A tyrosine in a loop, flanked by small nonpolar residues on strands and a pair of histidines, is the landmark of this site on the target, serine dehydrogenase proteinase. Facing it is a 71-residue minibinder with two helices.

Target sequence: MKPVVLVHGFLTAKRLENIWREIKRYRDLDQIAGSPDTEIGLVIASEGGRAKKTIELIEKIKRDNIYLTAKIYQAESAAALLALAATEREIVQHGVFSIHLGAVTIESCDLAGRGKIPRARLSELKTVRQTAFDLLKLSGFPERGPFMDSLIARNRLALNPEECLELGLVQRII

Starting binder: MSIKEIKKEIKELKSFFITIVGIFRRWKKKNGGSKKNGKIIKLLRRISKVLFELLIVLEKLEIALDKLEEQ

Structure prediction before any mutation:
């Protein structure tokens, strides 16, 4: 029986910690049983959440070389990044996948009246964007072309299941 | 009704909920350019969120039923 971790709702720091704890628990049980390559499944229905904390989770998954698969009902924003961190992905018919790079609004970032983006906010934005581009590249998403152009221009790209399959973001539609 | 039959019914429910999500998505795509439809689009989005939560609960039930079959 394949262990499953549910990724649903808004991804707070607490939910992301619980997701990691469940993944780690299954990984530890597999190592005790002598099965270190056991697949762990994510079932994702999430609008996203804390981008920085999600990236920290992704880094732990990569650091520990954990073999994940993802079943996608809805993966938006930070949840899309988490889905892309899985080794293999499948999306349900009519499922939702949306990549967000984040946007900087001068008015939002100039709350202190100085016309500069706070250094911590700029660093977080760069990390989100770099993580997204790295994960897209690993999935085989075209580095050049109309989909990449649209993503960069709008800081956001919503894709239907057929587009996800065409672009390498998922391996099958179920 | 056997566990196998219950699992079949769960799969049919999941397929039905996914179909409904698809109907809402197509309707929103066709009608989303008009501000007249703002309230309906918000309602369809809220219902889709509820359907995703139900799909998660059905996944939990399938896992529990799989464990019962192994006993």
């Amino acid at each position: 029986m394949k262990p499953v971790v549910l990724v649903h709702g808004f991804l707070t720091a607490k939910r992301l910690e619980n997701i990691w704890r469940e993944i780690k628990r299954y990984r530890d049980l597999d190592q005790i049983a002598g099965s270190p390559d056991t697949e762990i499944g994510l079932v994702i229905a999430s609008e996203g959440g804390r981008a920085k904390k999600t990236i920290e989770l992704i880094e732990k998954i990569k650091r520990d070389n954990i073999y994940l698969t993802a079943k996608i009902y809805q993966a938006e924003s930070a949840a899309a990044l988490l889905a892309l961190a899985a080794t293999e992905r499948e999306i349900v018919q009519h499922g939702v996948f949306s990549i967000h790079l984040g946007a900087v609004t001068i008015e939002s970032c100039d709350l202190a009246g100085r016309g500069k983006i706070p250094r911590a906010r700029l660093s977080e934005l760069k990390t989100v964007r770099q993580t997204a581009f790295d994960l897209l590249k690993l999935s085989g998403f075209p580095e050049r072309g109309p989909f990449m152009d649209s993503l960069i221009a709008r800081n956001r790209l919503a894709l239907n299941p057929e587009e996800c399959l065409e672009l390498g973001l998922v391996q099958r539609i179920i | 009704m056997s566990i196998k039959e219950i699992k079949k019914e769960i799969k049919e429910l999941k397929s039905f909920f996914i179909t409904i999500v698809g109907i809402f998505r197509r309707w929103k795509k066709k009608n989303g350019g008009s501000k007249k439809n703002g309230k309906i689009i918000k309602l369809l989005r809220r219902i889709s969120k509820v359907l995703f939560e139900l799909l998660i609960v059905l996944e939990k039930l399938e896992i529990a039923l799989d464990k019962l079959e192994e006993q």

Every structure here is computed, and every effect on binding is a judgement drawn from the modelled interface, with nothing measured.

The tyrosine is the target's Tyr73, and both binder helices reach it. The first also meets the target's Val92 and His94, while the second runs past its His8, Ala45, Val43 and Lys71 toward Met1. Each step mutates the incumbent, the best design so far.

## Step 1: Position 52

Phe52, on the binder's second helix, rests against the target's Tyr73 and Gln74. What happens on mutating Phe52 to Arg?

Prediction: Computed binding goes down, and the mutation is dropped. The variant cannot be placed reliably on the target. A flexible, charged chain is probably a poor substitute for a flat ring beside the tyrosine.

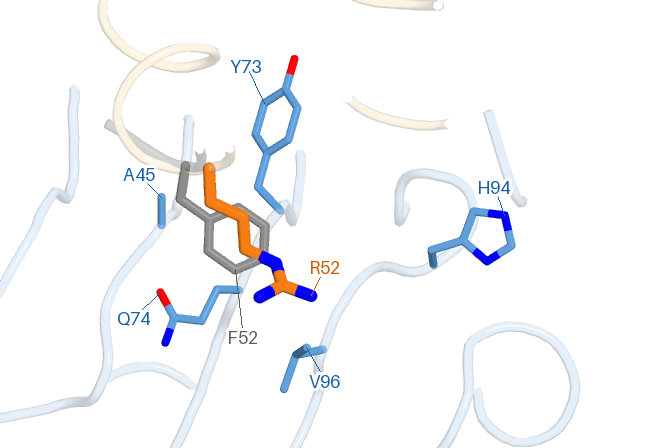
Phe52 to Arg near target Ala45, Tyr73 and Gln74, with the old side chain gray, the new one orange and target residues blue. Throughout, dashed lines are the polar contacts of just the one model drawn; the text follows the consensus of the predictions, so the two can differ.

## Step 2: Position 52 again

How does the same contact with target Tyr73 and Gln74 respond to Phe52 to Tyr, which adds a hydroxyl?

Prediction: Predicted binding is unchanged, so Phe52 stays. Tyrosine keeps both contacts and also reaches target Ala45. The ring seems to be what counts, with the hydroxyl merely tolerated.

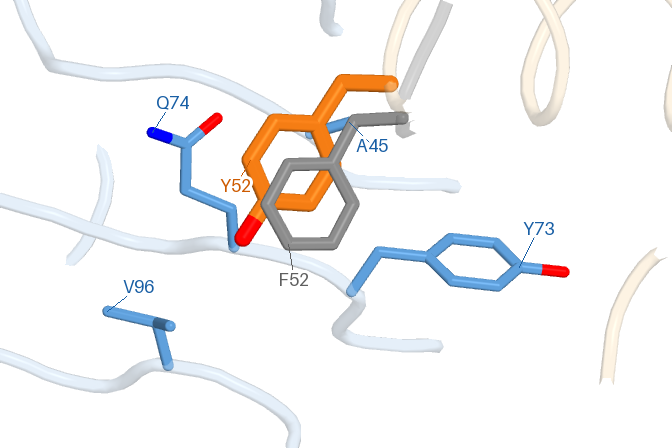
Phe52 to Tyr near target Ala45, Tyr73 and Gln74.

## Step 3: Position 21

Val21, on the first helix, only grazes the target's His94. What does the longer, polar side chain of Val21 to Gln do?

Prediction: Computed binding holds level, and the incumbent stands. Glutamine finds no lasting partner on the target, and the lost contact was probably too faint to matter.

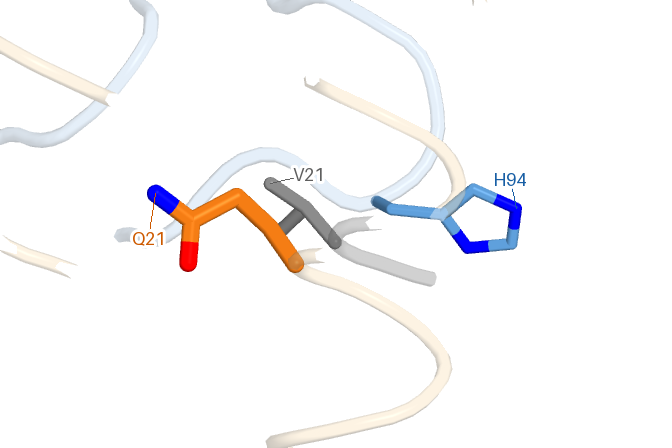
Val21 to Gln beside target His94.

## Step 4: Position 22

Next door, the binder's Gly22 also just brushes target His94. What follows from Gly22 to His?

Prediction: Predicted binding is improved, and this becomes the incumbent. The new histidine lies against target His94 and hydrogen bonds to it. It probably fills space that glycine left empty, and replacing a glycine may also steady the helix.

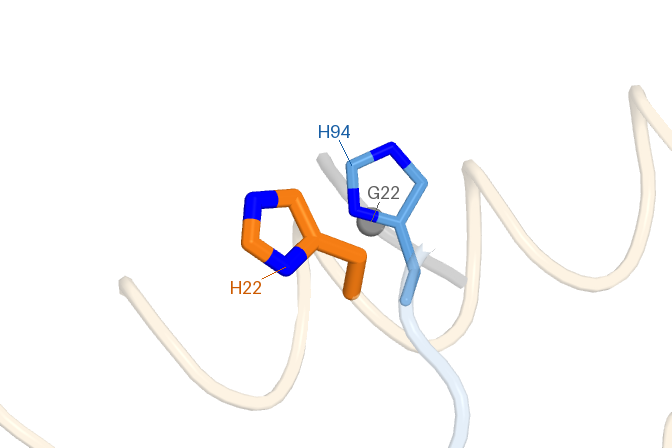
Gly22 to His beside target His94.

## Step 5: Positions 25 and 66

In the incumbent, Arg25 on the first helix leans on target Val96, and Asp66 on the second skims target Met1. What comes of combining Arg25 to Glu with Asp66 to Thr?

Prediction: The variant is expected to be a stronger binder, and both mutations carry forward. Glu25 makes no stable contact, while the binder's Thr66 and Ile63 now both settle against target Met1. Threonine may suit that greasy side chain better than a carboxylate does, but the credit cannot be assigned to either mutation.

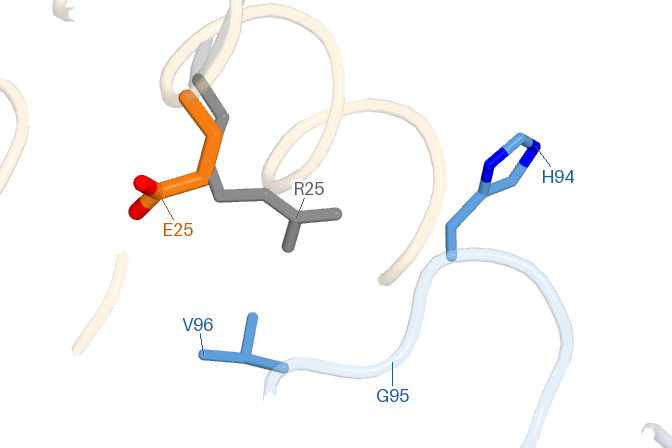
Arg25 to Glu near target His94, Gly95 and Val96.

## Step 6: Position 56

Ile56, on the second helix, sits against the target's strand residues His8 and Ala45. How does the design fare with Ile56 to His?

Prediction: Predicted binding is far weaker, and Ile56 stays. No dependable bound arrangement emerges. A rigid, polar ring probably fits badly where a branched hydrocarbon lay against the strands.

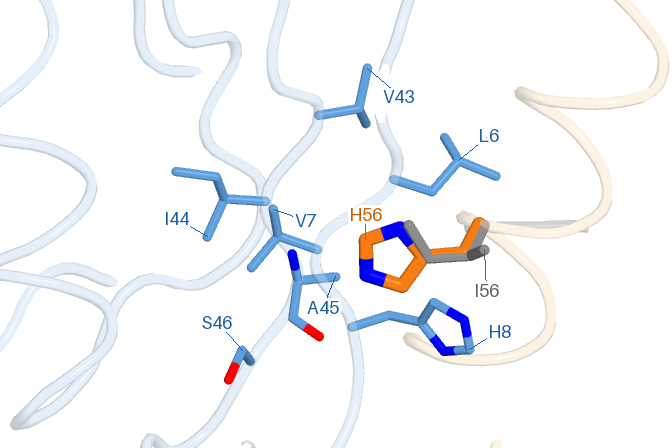
Ile56 to His, laid onto the earlier design's pose, near target Leu6, His8, Val43 and Ala45.

## Step 7: Position 18

Ile18, on the first helix, currently touches target Val92 and His94. What is the effect of Ile18 to Met, also nonpolar but unbranched?

Prediction: Computed binding goes up, and Met18 joins the incumbent. It keeps both contacts and reaches target Tyr73, which isoleucine touched in the starting design but had since left. A longer, flexible nonpolar chain probably spans these residues more easily.

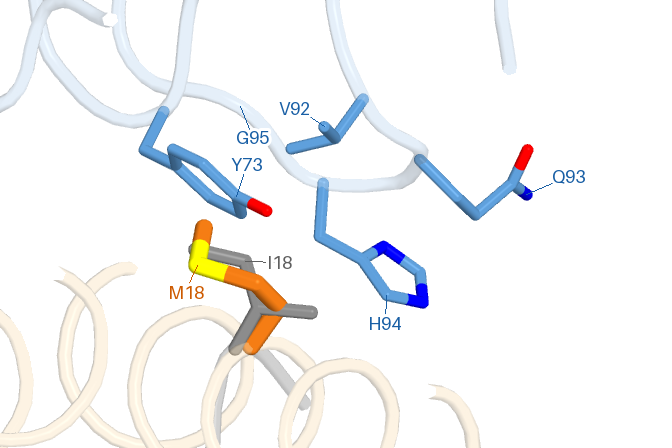
Ile18 to Met near target Tyr73, Val92 and His94.

## Step 8: Position 11

Lys11, on the first helix, has no regular partner on the target. What does reversing its charge with Lys11 to Glu do?

Prediction: There is no real change in predicted binding, and Lys11 is retained. Glutamate makes no contact either, so the position is probably too remote for its charge to count.

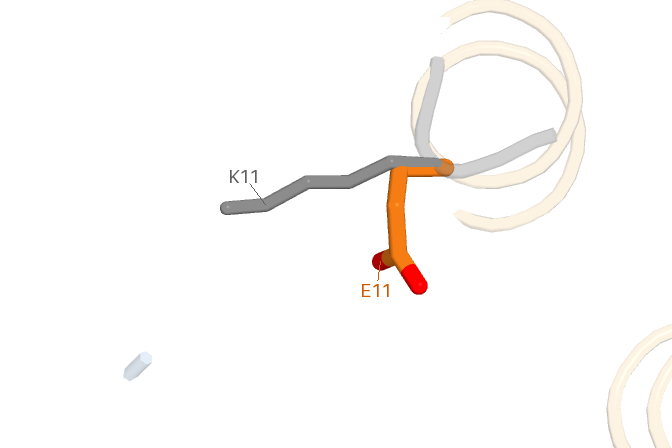
Lys11 to Glu, with no target residue close enough to draw.

## Step 9: Position 56 again

The binder's Ile56 still contacts target His8 and Ala45. What about Ile56 to Thr, which is similarly branched but smaller and carries a hydroxyl?

Prediction: Predicted binding is reduced, so the mutation is set aside. Threonine touches target His8 but loses Ala45. Together with the histidine result, this suggests a need for nonpolar bulk of the right shape.

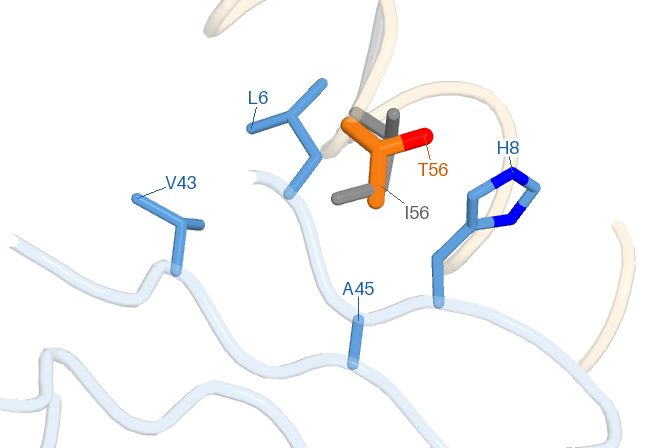
Ile56 to Thr near target Leu6, His8, Val43 and Ala45.

## Step 10: Position 42

Lys42, on the second helix, makes no sustained contact with the target. Where does Lys42 to Arg, which keeps the charge, leave the design?

Prediction: Computed binding stays about where it was, as does the incumbent. Arginine also remains out of contact. Elsewhere the binder's Lys49 forms a salt bridge with target Glu47, without evident benefit.

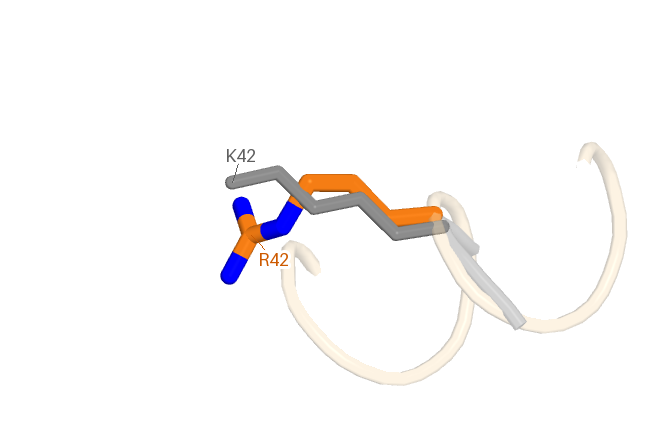
Lys42 to Arg, with no target residue within drawing range.

## Step 11: Position 25

The binder's Glu25 now lightly brushes target Val96. What happens when Glu25 to Ala trims it to a methyl group?

Prediction: Predicted binding is essentially unchanged, and Glu25 remains. Alanine has no persistent contact. The negative charge therefore seems unimportant, though losing the original arginine might still have helped in step 5.

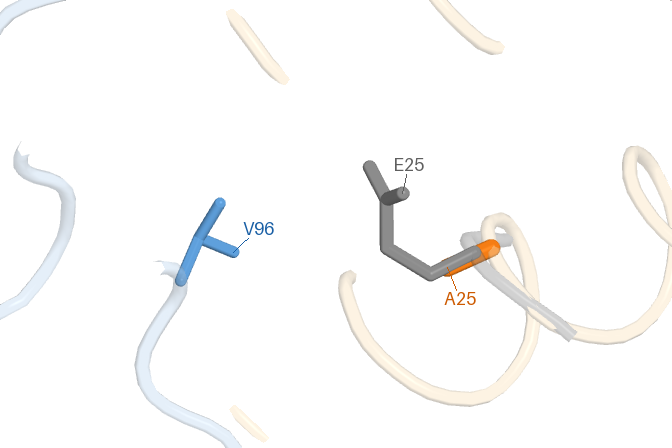
Glu25 to Ala beside target Val96.

## Step 12: Positions 22 and 67

The binder's His22 rests on target His94, and its Lys67 on target Met1. What results from pairing His22 to Gln with Lys67 to Phe?

Prediction: The variant is expected to bind about as well, and neither mutation is kept. Gln22 touches and hydrogen bonds to target His94, and Phe67 lies against Met1. The binder's Lys49 pairs with target Glu47, while its Glu59 stops pressing on Tyr73. Each new residue may simply do the old one's job, although opposing effects could be cancelling.

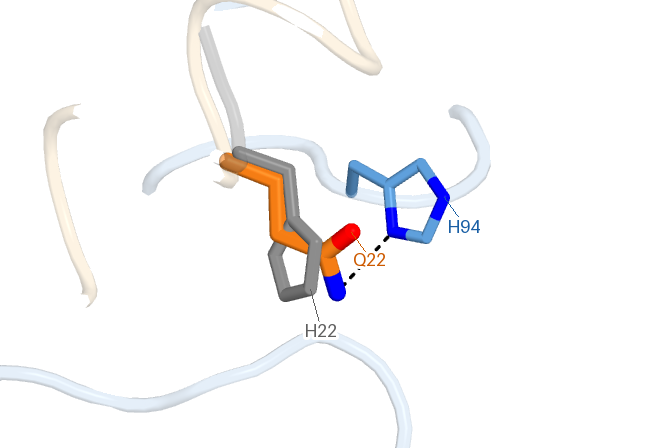
His22 to Gln beside target His94.

## Step 13: Position 14

Lys14, on the first helix, hydrogen bonds to target Tyr73 and sits near the like charge of target Lys71. What does the neutral amide of Lys14 to Gln bring?

Prediction: Computed binding holds steady, so Lys14 stays. Glutamine keeps the hydrogen bond and removes the like-charge pairing. Any repulsion was probably mild, perhaps screened by water or offset by the binder's Glu59.

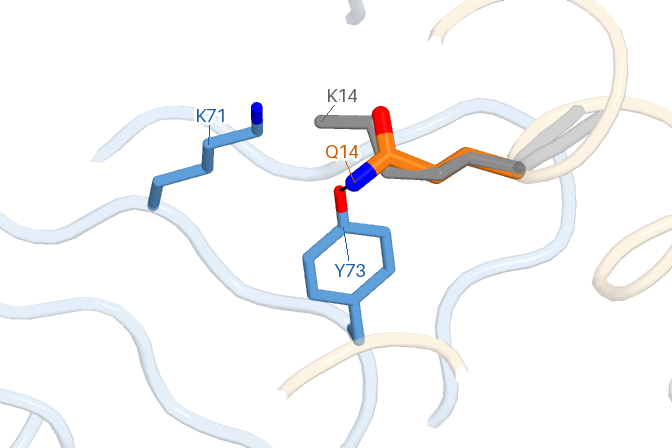
Lys14 to Gln near target Lys71 and Tyr73.

## Step 14: Positions 56 and 66

The binder's Ile56 lies against target His8 and Ala45, and its Thr66 against target Met1. How does Ile56 to Gln fare alongside Thr66 to Leu?

Prediction: This is expected to be a much weaker binder, and both mutations are discarded. Gln56 touches target Leu6 and His8 and hydrogen bonds to His8, but loses Ala45. Leu66 keeps the Met1 contact. Earlier polar replacements at 56 make glutamine the likelier cause, though this pair cannot establish it.

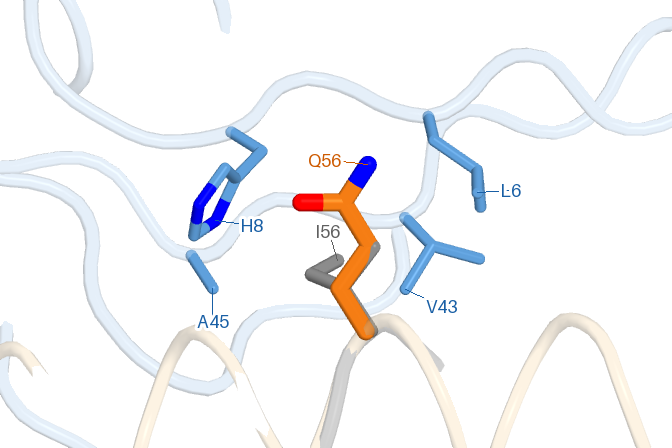
Ile56 to Gln near target Leu6, His8, Val43 and Ala45.

## Step 15: Position 18 again

The binder's Met18 spans target Tyr73, Val92 and His94. What does a ring do here, in Met18 to His?

Prediction: Computed binding goes down sharply, and Met18 is retained. The variant has no trustworthy placement on the target. Isoleucine and methionine both fit, so this patch probably wants a nonpolar chain and accommodates a polar ring poorly.

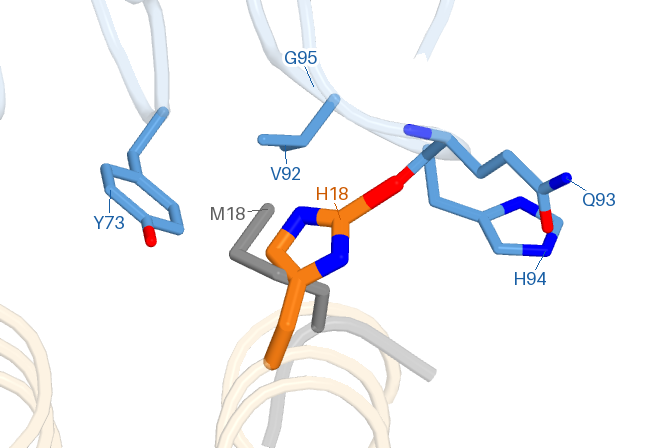
Met18 to His near target Tyr73, Val92 and His94.

## Step 16: Position 59

Glu59, on the second helix, touches target Val43 and Tyr73, forms a salt bridge with Lys71 and hydrogen bonds to Tyr73. What follows from Glu59 to Gly?

Prediction: Predicted binding is greatly reduced, and Glu59 stays. The bound position becomes uncertain. Glycine removes all these side-chain interactions and may loosen the helix too, so their separate contributions are unknown.

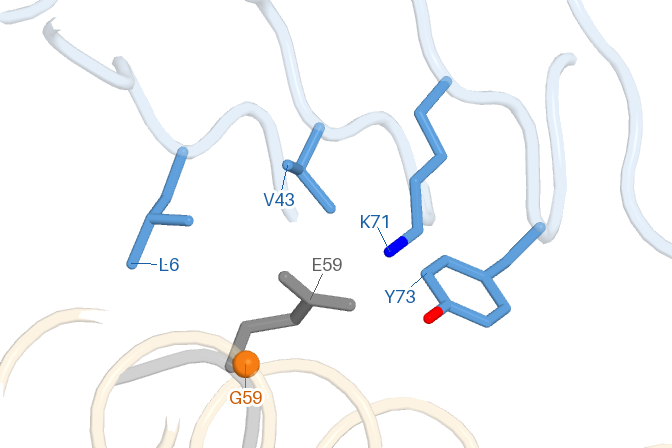
Glu59 to Gly, laid onto the earlier design's pose, near target Leu6, Val43, Lys71 and Tyr73.

## Step 17: Position 53

Glu53, on the second helix, has no consistent contact with the target. What does the shorter, uncharged side chain of Glu53 to Ser do?

Prediction: Predicted binding is stronger, and the variant becomes the incumbent. Serine hydrogen bonds to target His8. The binder's Lys49 again pairs with target Glu47, and its Glu59 loses its packing against Tyr73 but keeps the hydrogen bond. Both shifts appeared in step 12 without a gain, so the serine's bond, or the removal of a charge, is the likelier explanation.

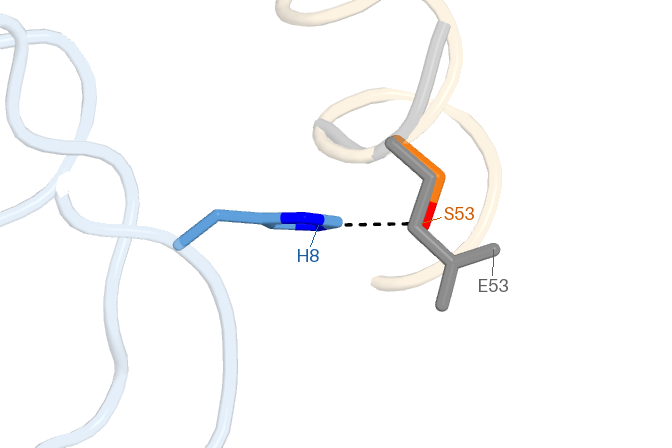
Glu53 to Ser beside target His8.

## What the target wants

The best design carries Ile18 to Met, Gly22 to His, Arg25 to Glu, Glu53 to Ser and Asp66 to Thr. Its interface is modelled with confidence, and its predicted binding is far stronger than at the start.

Final binder: MSIKEIKKEIKELKSFFMTIVHIFERWKKKNGGSKKNGKIIKLLRRISKVLFSLLIVLEKLEIALTKLEEQ

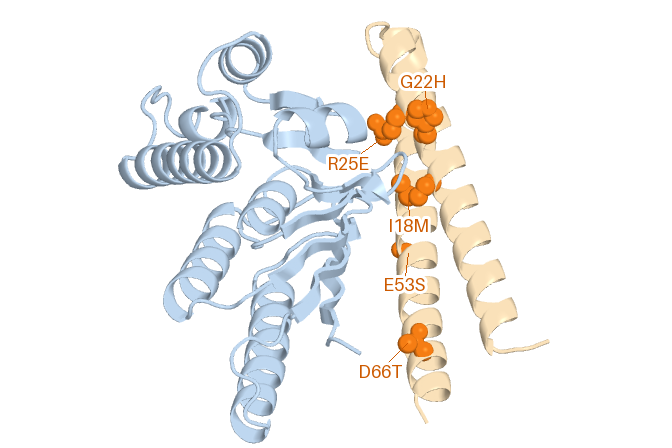
The final complex, with the target pale blue, the binder pale orange and side chains that differ from the start as orange spheres.

The predictions favor a largely nonpolar core: a flexible chain at binder position 18 across target Tyr73, Val92 and His94, an aromatic ring at 52 beside Tyr73 and Gln74, and isoleucine at 56 on His8 and Ala45. Around it they favor well-placed polar groups: glutamate at binder position 59 for target Lys71 and Tyr73, histidine or perhaps glutamine at 22 for His94, and serine at 53 for His8. The binder's Leu55, Lys60 and Ile63 add contacts but were never varied, and the value of Thr66 was never isolated.

Binder positions 11, 14, 21, 25 and 42 appear tolerant of the single mutations tried. The predictions argue against histidine at 18, arginine at 52, glycine at 59 and polar side chains at 56, even where one offers a new hydrogen bond.